The target was a cupin type-2 domain-containing protein.

Target sequence: MIDRRTLIRNGGAAAAGALGVTALVPTAATAAPTGDGPRDAHHHCPADHTGPTGAVDPSDPTSGVTRTVLQRHPSPAQGWDTVQTLVQIPKGKESGRHSHPGVEVGYLVRGDVLMLFDDGRVLRLRTGDPFFIPTGAIHNARNVGEETTMMLSTYVVDETKPLVTTYEHGPAASRP

Starting minibinder sequence: SKRHVLLKMTPEEFAEFERLQAAIDEANAADPPSPRNSGRFSPKTREAQRALHDFADRVEARQ

Co-folded model of the target and the binder:
């Protein structure tokens, strides 16, 4: 008598066949960003949603924001990548509401920032301040200073998911 | 002494905070940076940006 658990545990051999363990076919996460974030070369984070400096949509509050991958390595925990980025947010701009498939620990290299969390928390960060973003927490960094914000962000993220998931790409009225 | 500051807003302050953020976005959408002004924010957008900055300063100072 074979039950479902036995079949699953026999994955190695029994999965071979007749059991349609094909249900294990990973699907859609196919955009399988490999933890590299969306579609960049395998060692880059795809956070660049702007072209050259002058080629941005001026009405987009996130225009000119860049996220440059400085390094990416496997973490000691299997299935997780350690990624470090330099995030730059021009004066008057914001990162936009987004989340990561893991934790972010960051350091404000330069700037004056309001870190807005969907749960209503607002942190004021200045040059030299550290910050922490829990896994999946939707947050937005708004530059309230007079200079380009520079953040050094280190992530420990699921290697199979894009580094950034964005929310509410619509007009300003659809933003918090 | 502090590393960063959690802004502890009253419900009234939070409503004002949301209004100030929306005002920036509305002013910028209505008169965005253009080549004519070397890509600078319009005066109305700059005024709205300053208002949000000053608001954050006031909330922080009250704490």
């Amino acid at each position: 008598m074979i039950d479902r658990r036995t079949l699953i545990r026999n994955g190695g051999a029994a999965a071979a066949g007749a059991l349609g363990v094909t249900a294990l076919v990973p699907t859609a996460a196919t955009a399988a960003p490999t933890g590299d974030g969306p579609r960049d070369a395998h060692h880059h984070c795809p956070a660049d949603h702007t072209g050259p400096t002058g080629a941005v949509d001026p009405s987009d509050p996130t225009s000119g924001v860049t996220r440059t991958v400085l390094q990416r390595h496997p973490s000691p925990a299997q299935g997780w990548d350690t990624v470090q980025t330099l995030v730059q947010i021009p004066k008057g701009k914001e990162s936009g509401r987004h989340s990561h498939p893991g934790v972010e620990v960051g350091y404000l290299v330069r700037g004056d920032v309001l870190m807005l969390f969907d749960d209503g928390r607002v942190l004021r960060l200045r040059t030299g301040d550290p910050f922490f973003i829990p896994t999946g927490a939707i947050h937005n960094a708004r530059n309230v200073g007079e200079e380009t914000t520079m953040m050094l962000s280190t992530y420990v993220v699921d290697e199979t998911k894009p580094l950034v998931t964005t929310y509410e790409h619509g007009p300003a009225a659809s933003r918090p | 002494s502090k590393r960063h500051v959690l802004l502890k807003m009253t419900p009234e302050e939070f409503a004002e905070f949301e209004r100030l953020q929306a005002a920036i976005d509305e002013a910028n959408a209505a008169d965005p940076p253009s080549p004519r002004n070397s890509g600078r924010f319009s005066p109305k957008t700059r005024e709205a940006q300053r208002a949000l900055h000053d608001f954050a300063d006031r909330v922080e100072a009250r704490q």

Nothing was measured at the bench; the structures and the effects on binding all came from a predictive model.

The first round changed L to E at position 6 of the binder, and the predicted change in binding was an increase. Leucine in this loop had rested against the target's R121 and L123, and glutamate kept both neighbors. No salt bridge appeared, but a negative charge probably suited a spot so close to an arginine. The E6 design became the running best.

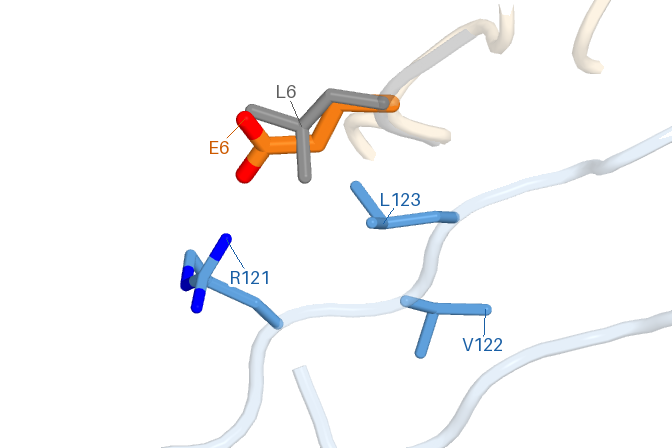
L to E at position 6, with the old side chain in gray, the new one in orange, and target residues R121, V122 and L123 in blue. Throughout, dashed lines are the polar contacts of just the one model drawn; only those that persist from model to model count as bonds in the text.

The binder with P to I at position 33 was predicted to underperform the running best. The loop proline had sat against the target's P58, which isoleucine only grazed. Proline also restricts the backbone, so it may have held the loop in a shape that made this contact possible. P33 stayed.

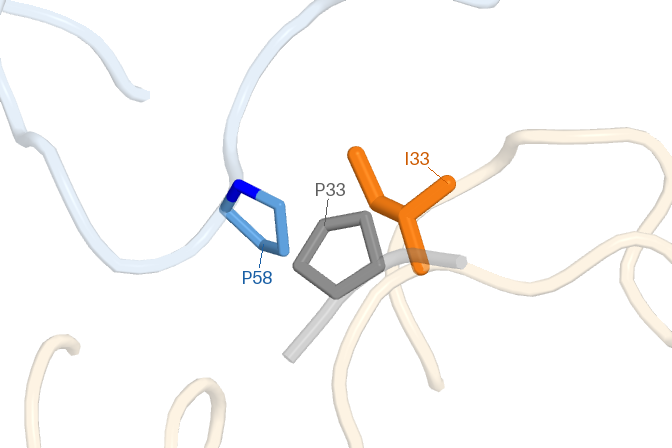
P to I at position 33, shown with the target's P58.

E to K at position 6 was strongly unfavorable for modelled binding. Lysine still lay on the target's L123 but no longer met its R121. With glutamate ahead of leucine and lysine far behind glutamate, the simplest reading was electrostatic: the arginine welcomed an opposite charge and repelled a like one. E6 was retained.

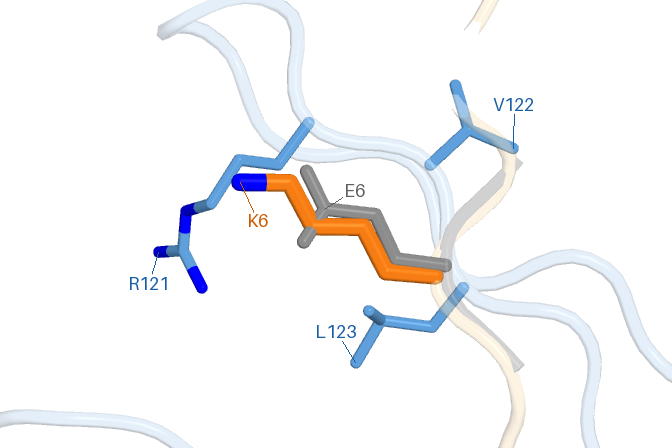
E to K at position 6, shown with the target's R121, V122 and L123.

For L to F at position 7, the computed verdict on binding was strongly unfavorable. This loop residue kept its backbone hydrogen bond to the target's V122, but its packing moved from the target's R124 onto that valine. Some new contacts formed elsewhere, while the binder's F17 left target V122, its L52 left target L114, and its D25 lost a salt bridge to target R142. The larger ring seemed to fit only by disturbing both helices' contacts, and L7 stayed.

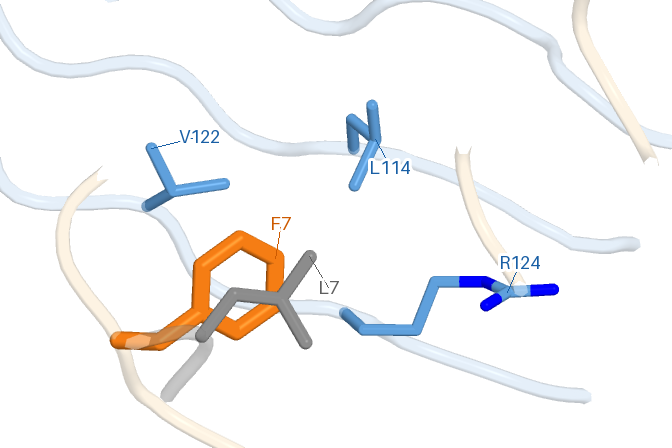
L to F at position 7, with target residues L114, V122 and R124.

The next round changed A to L at position 56, in the second helix, and predicted binding increased. Alanine had scarcely reached the target's L114 and R124, whereas leucine packed against both, plausibly filling a gap beside the arginine's aliphatic stem. The pose shifted too. The binder's V5 gained contact with target L125 and D129, and its H53 hydrogen-bonded to the backbone of target V144, while its H4 came off target L123 and L125 and its L52 came off target L114. L56 was carried forward with E6.

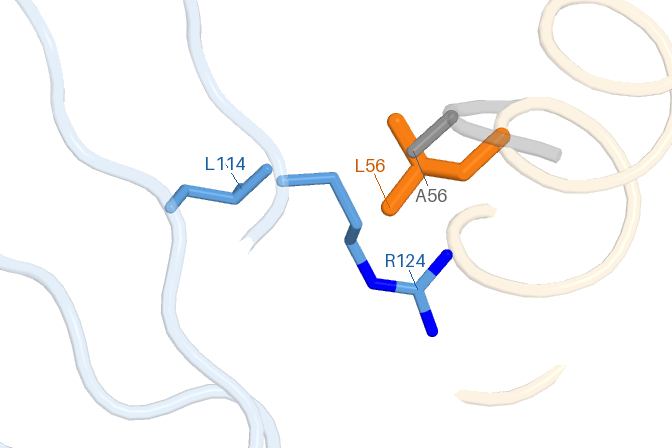
A to L at position 56, with the target's L114 and R124.

With V to I at position 5, the binder was expected to roughly match the running best. Isoleucine preserved the main-chain hydrogen bond to the target's R124 and the contacts with its L123 and D129, and exchanged target L125 for P130. That looked like an even trade between similar branched side chains, and V5 remained.

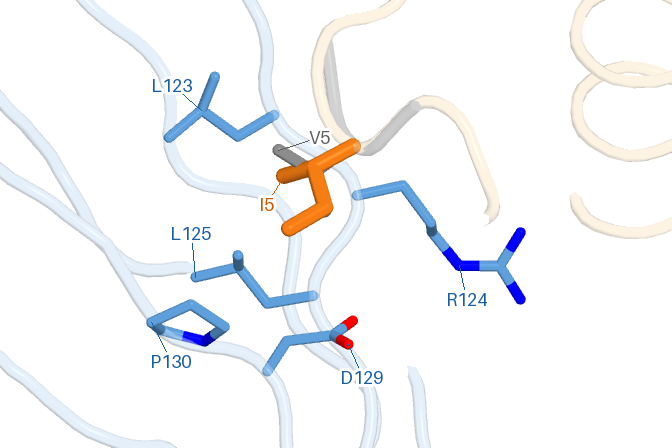
V to I at position 5, with target residues L123, R124, L125, D129 and P130.

R to K at position 46 was about neutral for predicted binding. The arginine, on the second helix, had formed a salt bridge with the target's E146, while lysine found no lasting partner. The bridge apparently contributed little, as often happens when water competes for charged groups. The running best kept R46.

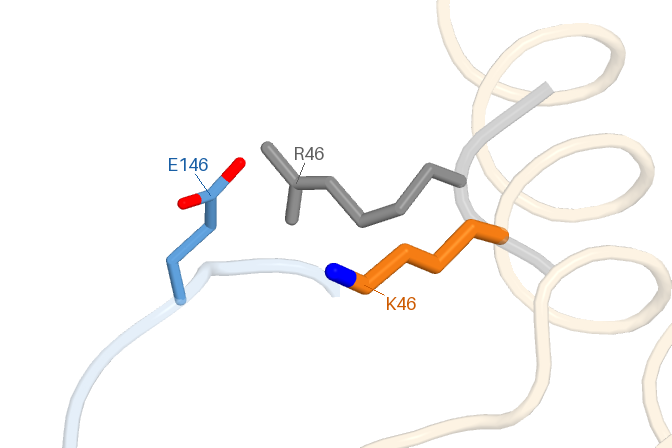
R to K at position 46, shown with the target's E146.

On N to L at position 28, the modelled binding verdict was favorable. Asparagine in this first-helix position had made no consistent contact, but leucine settled against the target's G92, where the lack of a side chain leaves the backbone accessible. The pose also moved: the binder's Q21 gained a hydrogen bond to target R142, its F41 reached target E146, and its L52 met target V144. The benefit may have come from this reseating as much as from the leucine's own contact. L28 joined E6 and L56 in the running best.

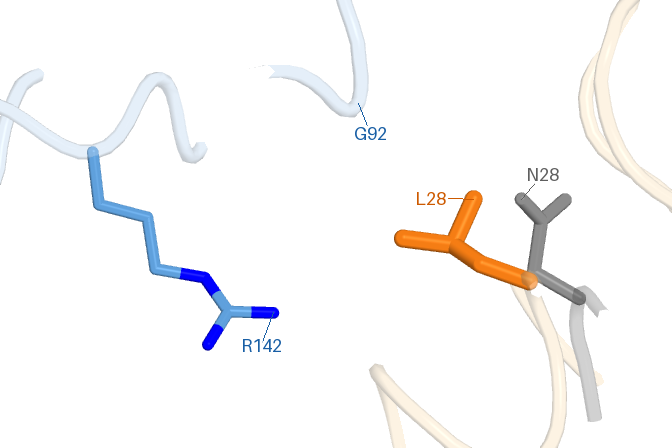
N to L at position 28, with the target's G92 and R142.

For E to T at position 18, the computed change in binding was essentially none. Neither side chain engaged the target in any sustained way from this spot on the first helix, which probably explained why removing the charge mattered so little. E18 was left in place.

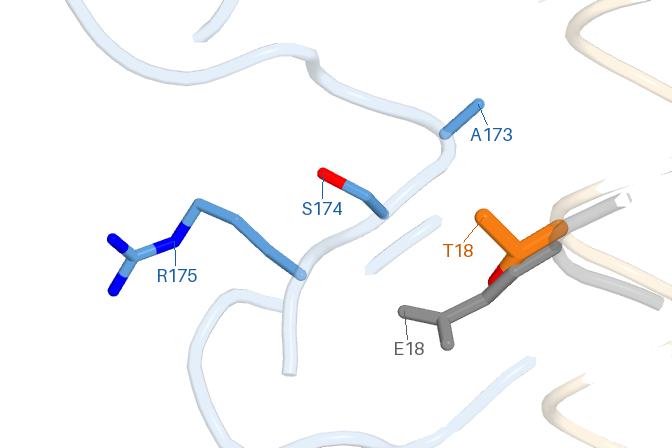
E to T at position 18, with target residues A173, S174 and R175.

The binder carrying L to R at position 56 was predicted to fall far short of the running best. Leucine had lain against the target's L114 and R124, but the variant could not be placed reliably, so its contacts were unknown. A likely cause was that arginine replaced useful hydrophobic packing with a positive charge next to the target's own R124. L56 stayed.

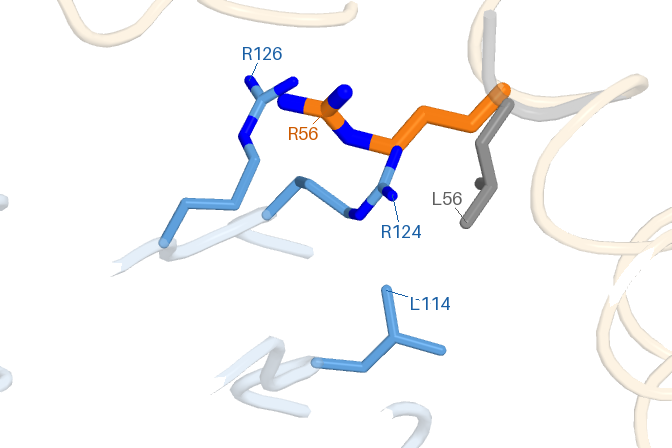
L to R at position 56, with the variant overlaid on the earlier design's pose beside the target's L114, R124 and R126.

Q to D at position 21 was strongly unfavorable for predicted binding. Glutamine, on the first helix, had hydrogen-bonded to the target's R142, and aspartate both packed against that arginine and formed a salt bridge with it. The binder's F14 also picked up target R175 and its R46 paired with target E146, although its L52 lost target V144. These contacts did not explain so large a drop. Q21 was retained.

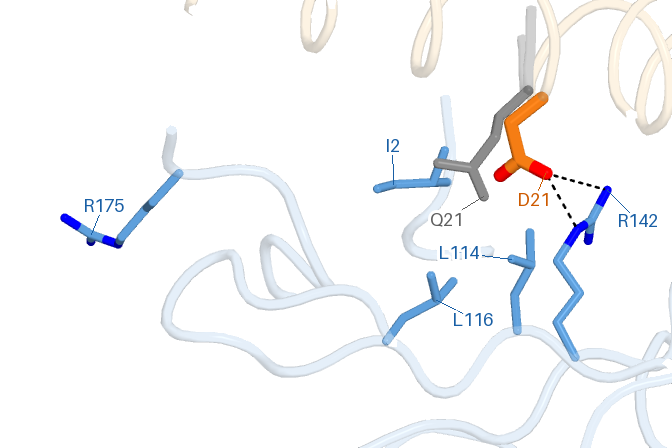
Q to D at position 21, with target residues including L114, L116, R142 and R175.

Turning to S to F at position 34, the computed verdict on binding was strongly unfavorable. The loop serine had only brushed the target's P58, and phenylalanine lay on the target's K91 instead. Packing against target P58 passed from the binder's P32 to its P33, suggesting that the loop had rearranged, at some cost, to accommodate the ring. The mutation was dropped.

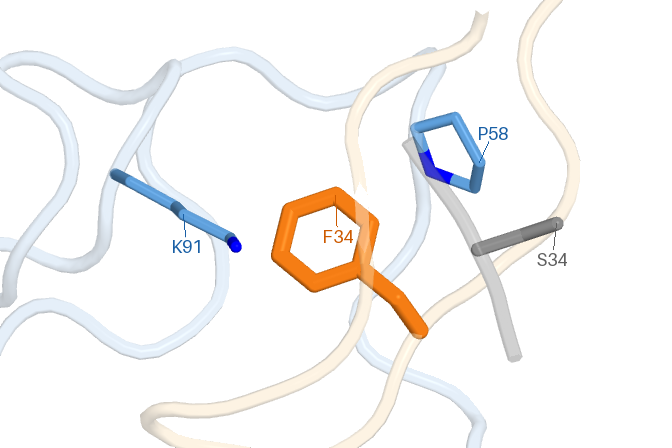
S to F at position 34, shown with the target's P58 and K91.

V to Y at position 5 produced no appreciable change in predicted binding. Tyrosine held on to the target's L125 and gave up its L123 and D129, while the binder's F14 gained contact with target R175. The backbone hydrogen bond to target R124 was present with valine, isoleucine and tyrosine alike, so the main chain probably mattered more here than the side chain. V5 again stayed.

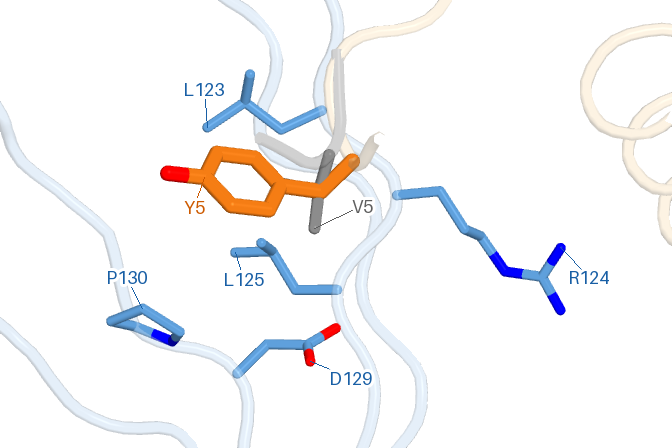
V to Y at position 5, with target residues L123, R124, L125, D129 and P130.

The binder with F to M at position 17 was modelled as binding less well than the running best. From the first helix, phenylalanine had covered the target's L114, L116 and V122, a hydrophobic patch that methionine merely skimmed. The binder's M9 also lost target V122, and its H4 took over target L125 and D129 from V5 and met target L123. A flexible chain was presumably a poor substitute for the broad ring, and F17 was kept.

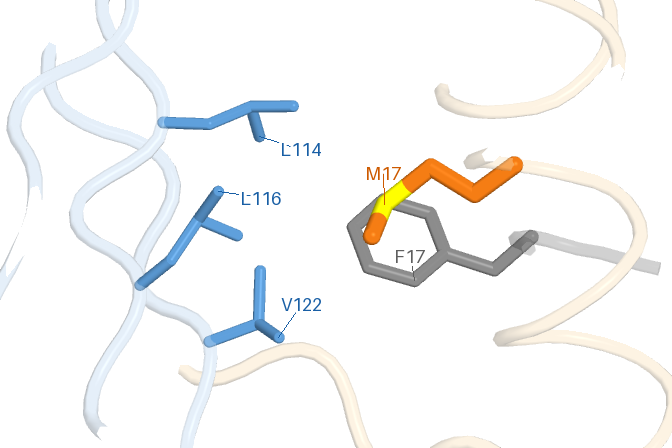
F to M at position 17, with the target's L114, L116 and V122.

F to L at position 14 was roughly neutral for computed binding. This first-helix phenylalanine had made only glancing contact with the target's G120 and V122, and leucine made none that persisted. There had apparently been little to lose, and the running best was unchanged.

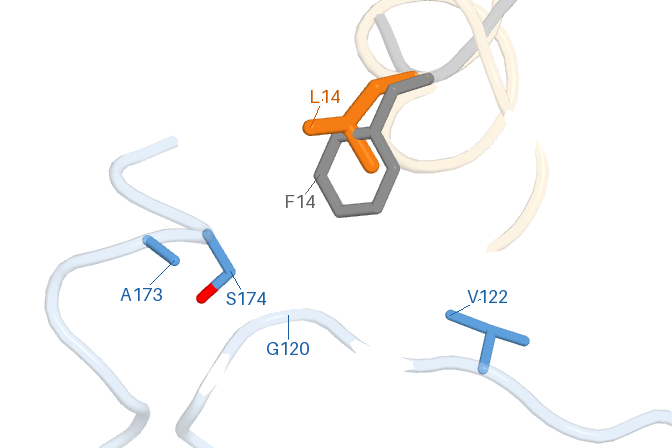
F to L at position 14, with target residues G120, V122, A173 and S174.

As for F to Y at position 14, the predicted binding verdict was neutral. Tyrosine touched the target's G120 and V122 as lightly as phenylalanine had, and its hydroxyl found no steady target partner. Together with the leucine result, this suggested a tolerant position at the rim of the interface. F14 remained.

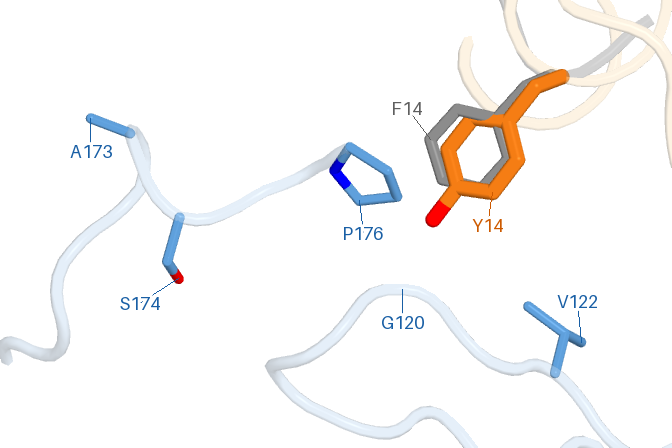
F to Y at position 14, with target residues G120, V122, A173, S174 and P176.

The best design overall carried three mutations: L to E at position 6, N to L at position 28 and A to L at position 56. It was predicted to bind far better than the starting design, and its interface was modelled with confidence.

Final sequence: SKRHVELKMTPEEFAEFERLQAAIDEALAADPPSPRNSGRFSPKTREAQRALHDFLDRVEARQ

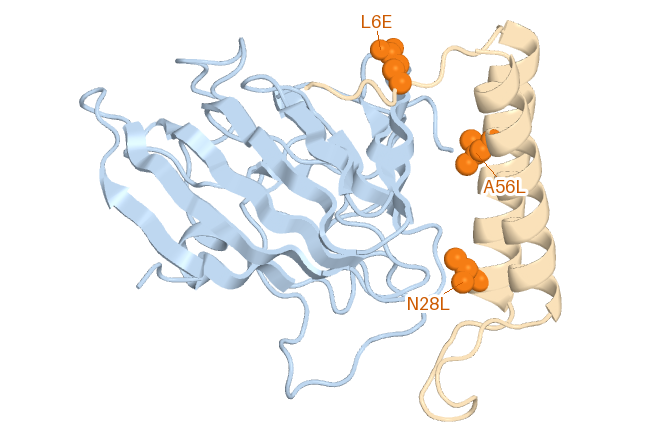
The whole final complex, with the target in pale blue, the binder in pale orange, and the side chains that differ from the start as orange spheres.

Taken together, the predictions favored a binder that paired its backbone at positions 5 and 7 with the target strand bearing V122 and R124, with an acid at position 6 beside target R121 and leucine at position 7. They also favored hydrophobic side chains that reached their partners: an aromatic ring at 17 over target L114, L116 and V122, leucine at 56 against target L114 and R124, and leucine at 28 on target G92. Around these, the binder's Q21 and D25 engaged target R142, its D57 and E60 paired with target R124, and E60 also reached target R126, although those three acids were never mutated. Binder positions 5, 14, 18 and 46 tolerated the substitutions tried. The predictions argued against positive charge at 6 or 56, a bulky ring at 7 or 34, methionine at 17, isoleucine in place of proline at 33, and aspartate at 21, despite the salt bridge it offered.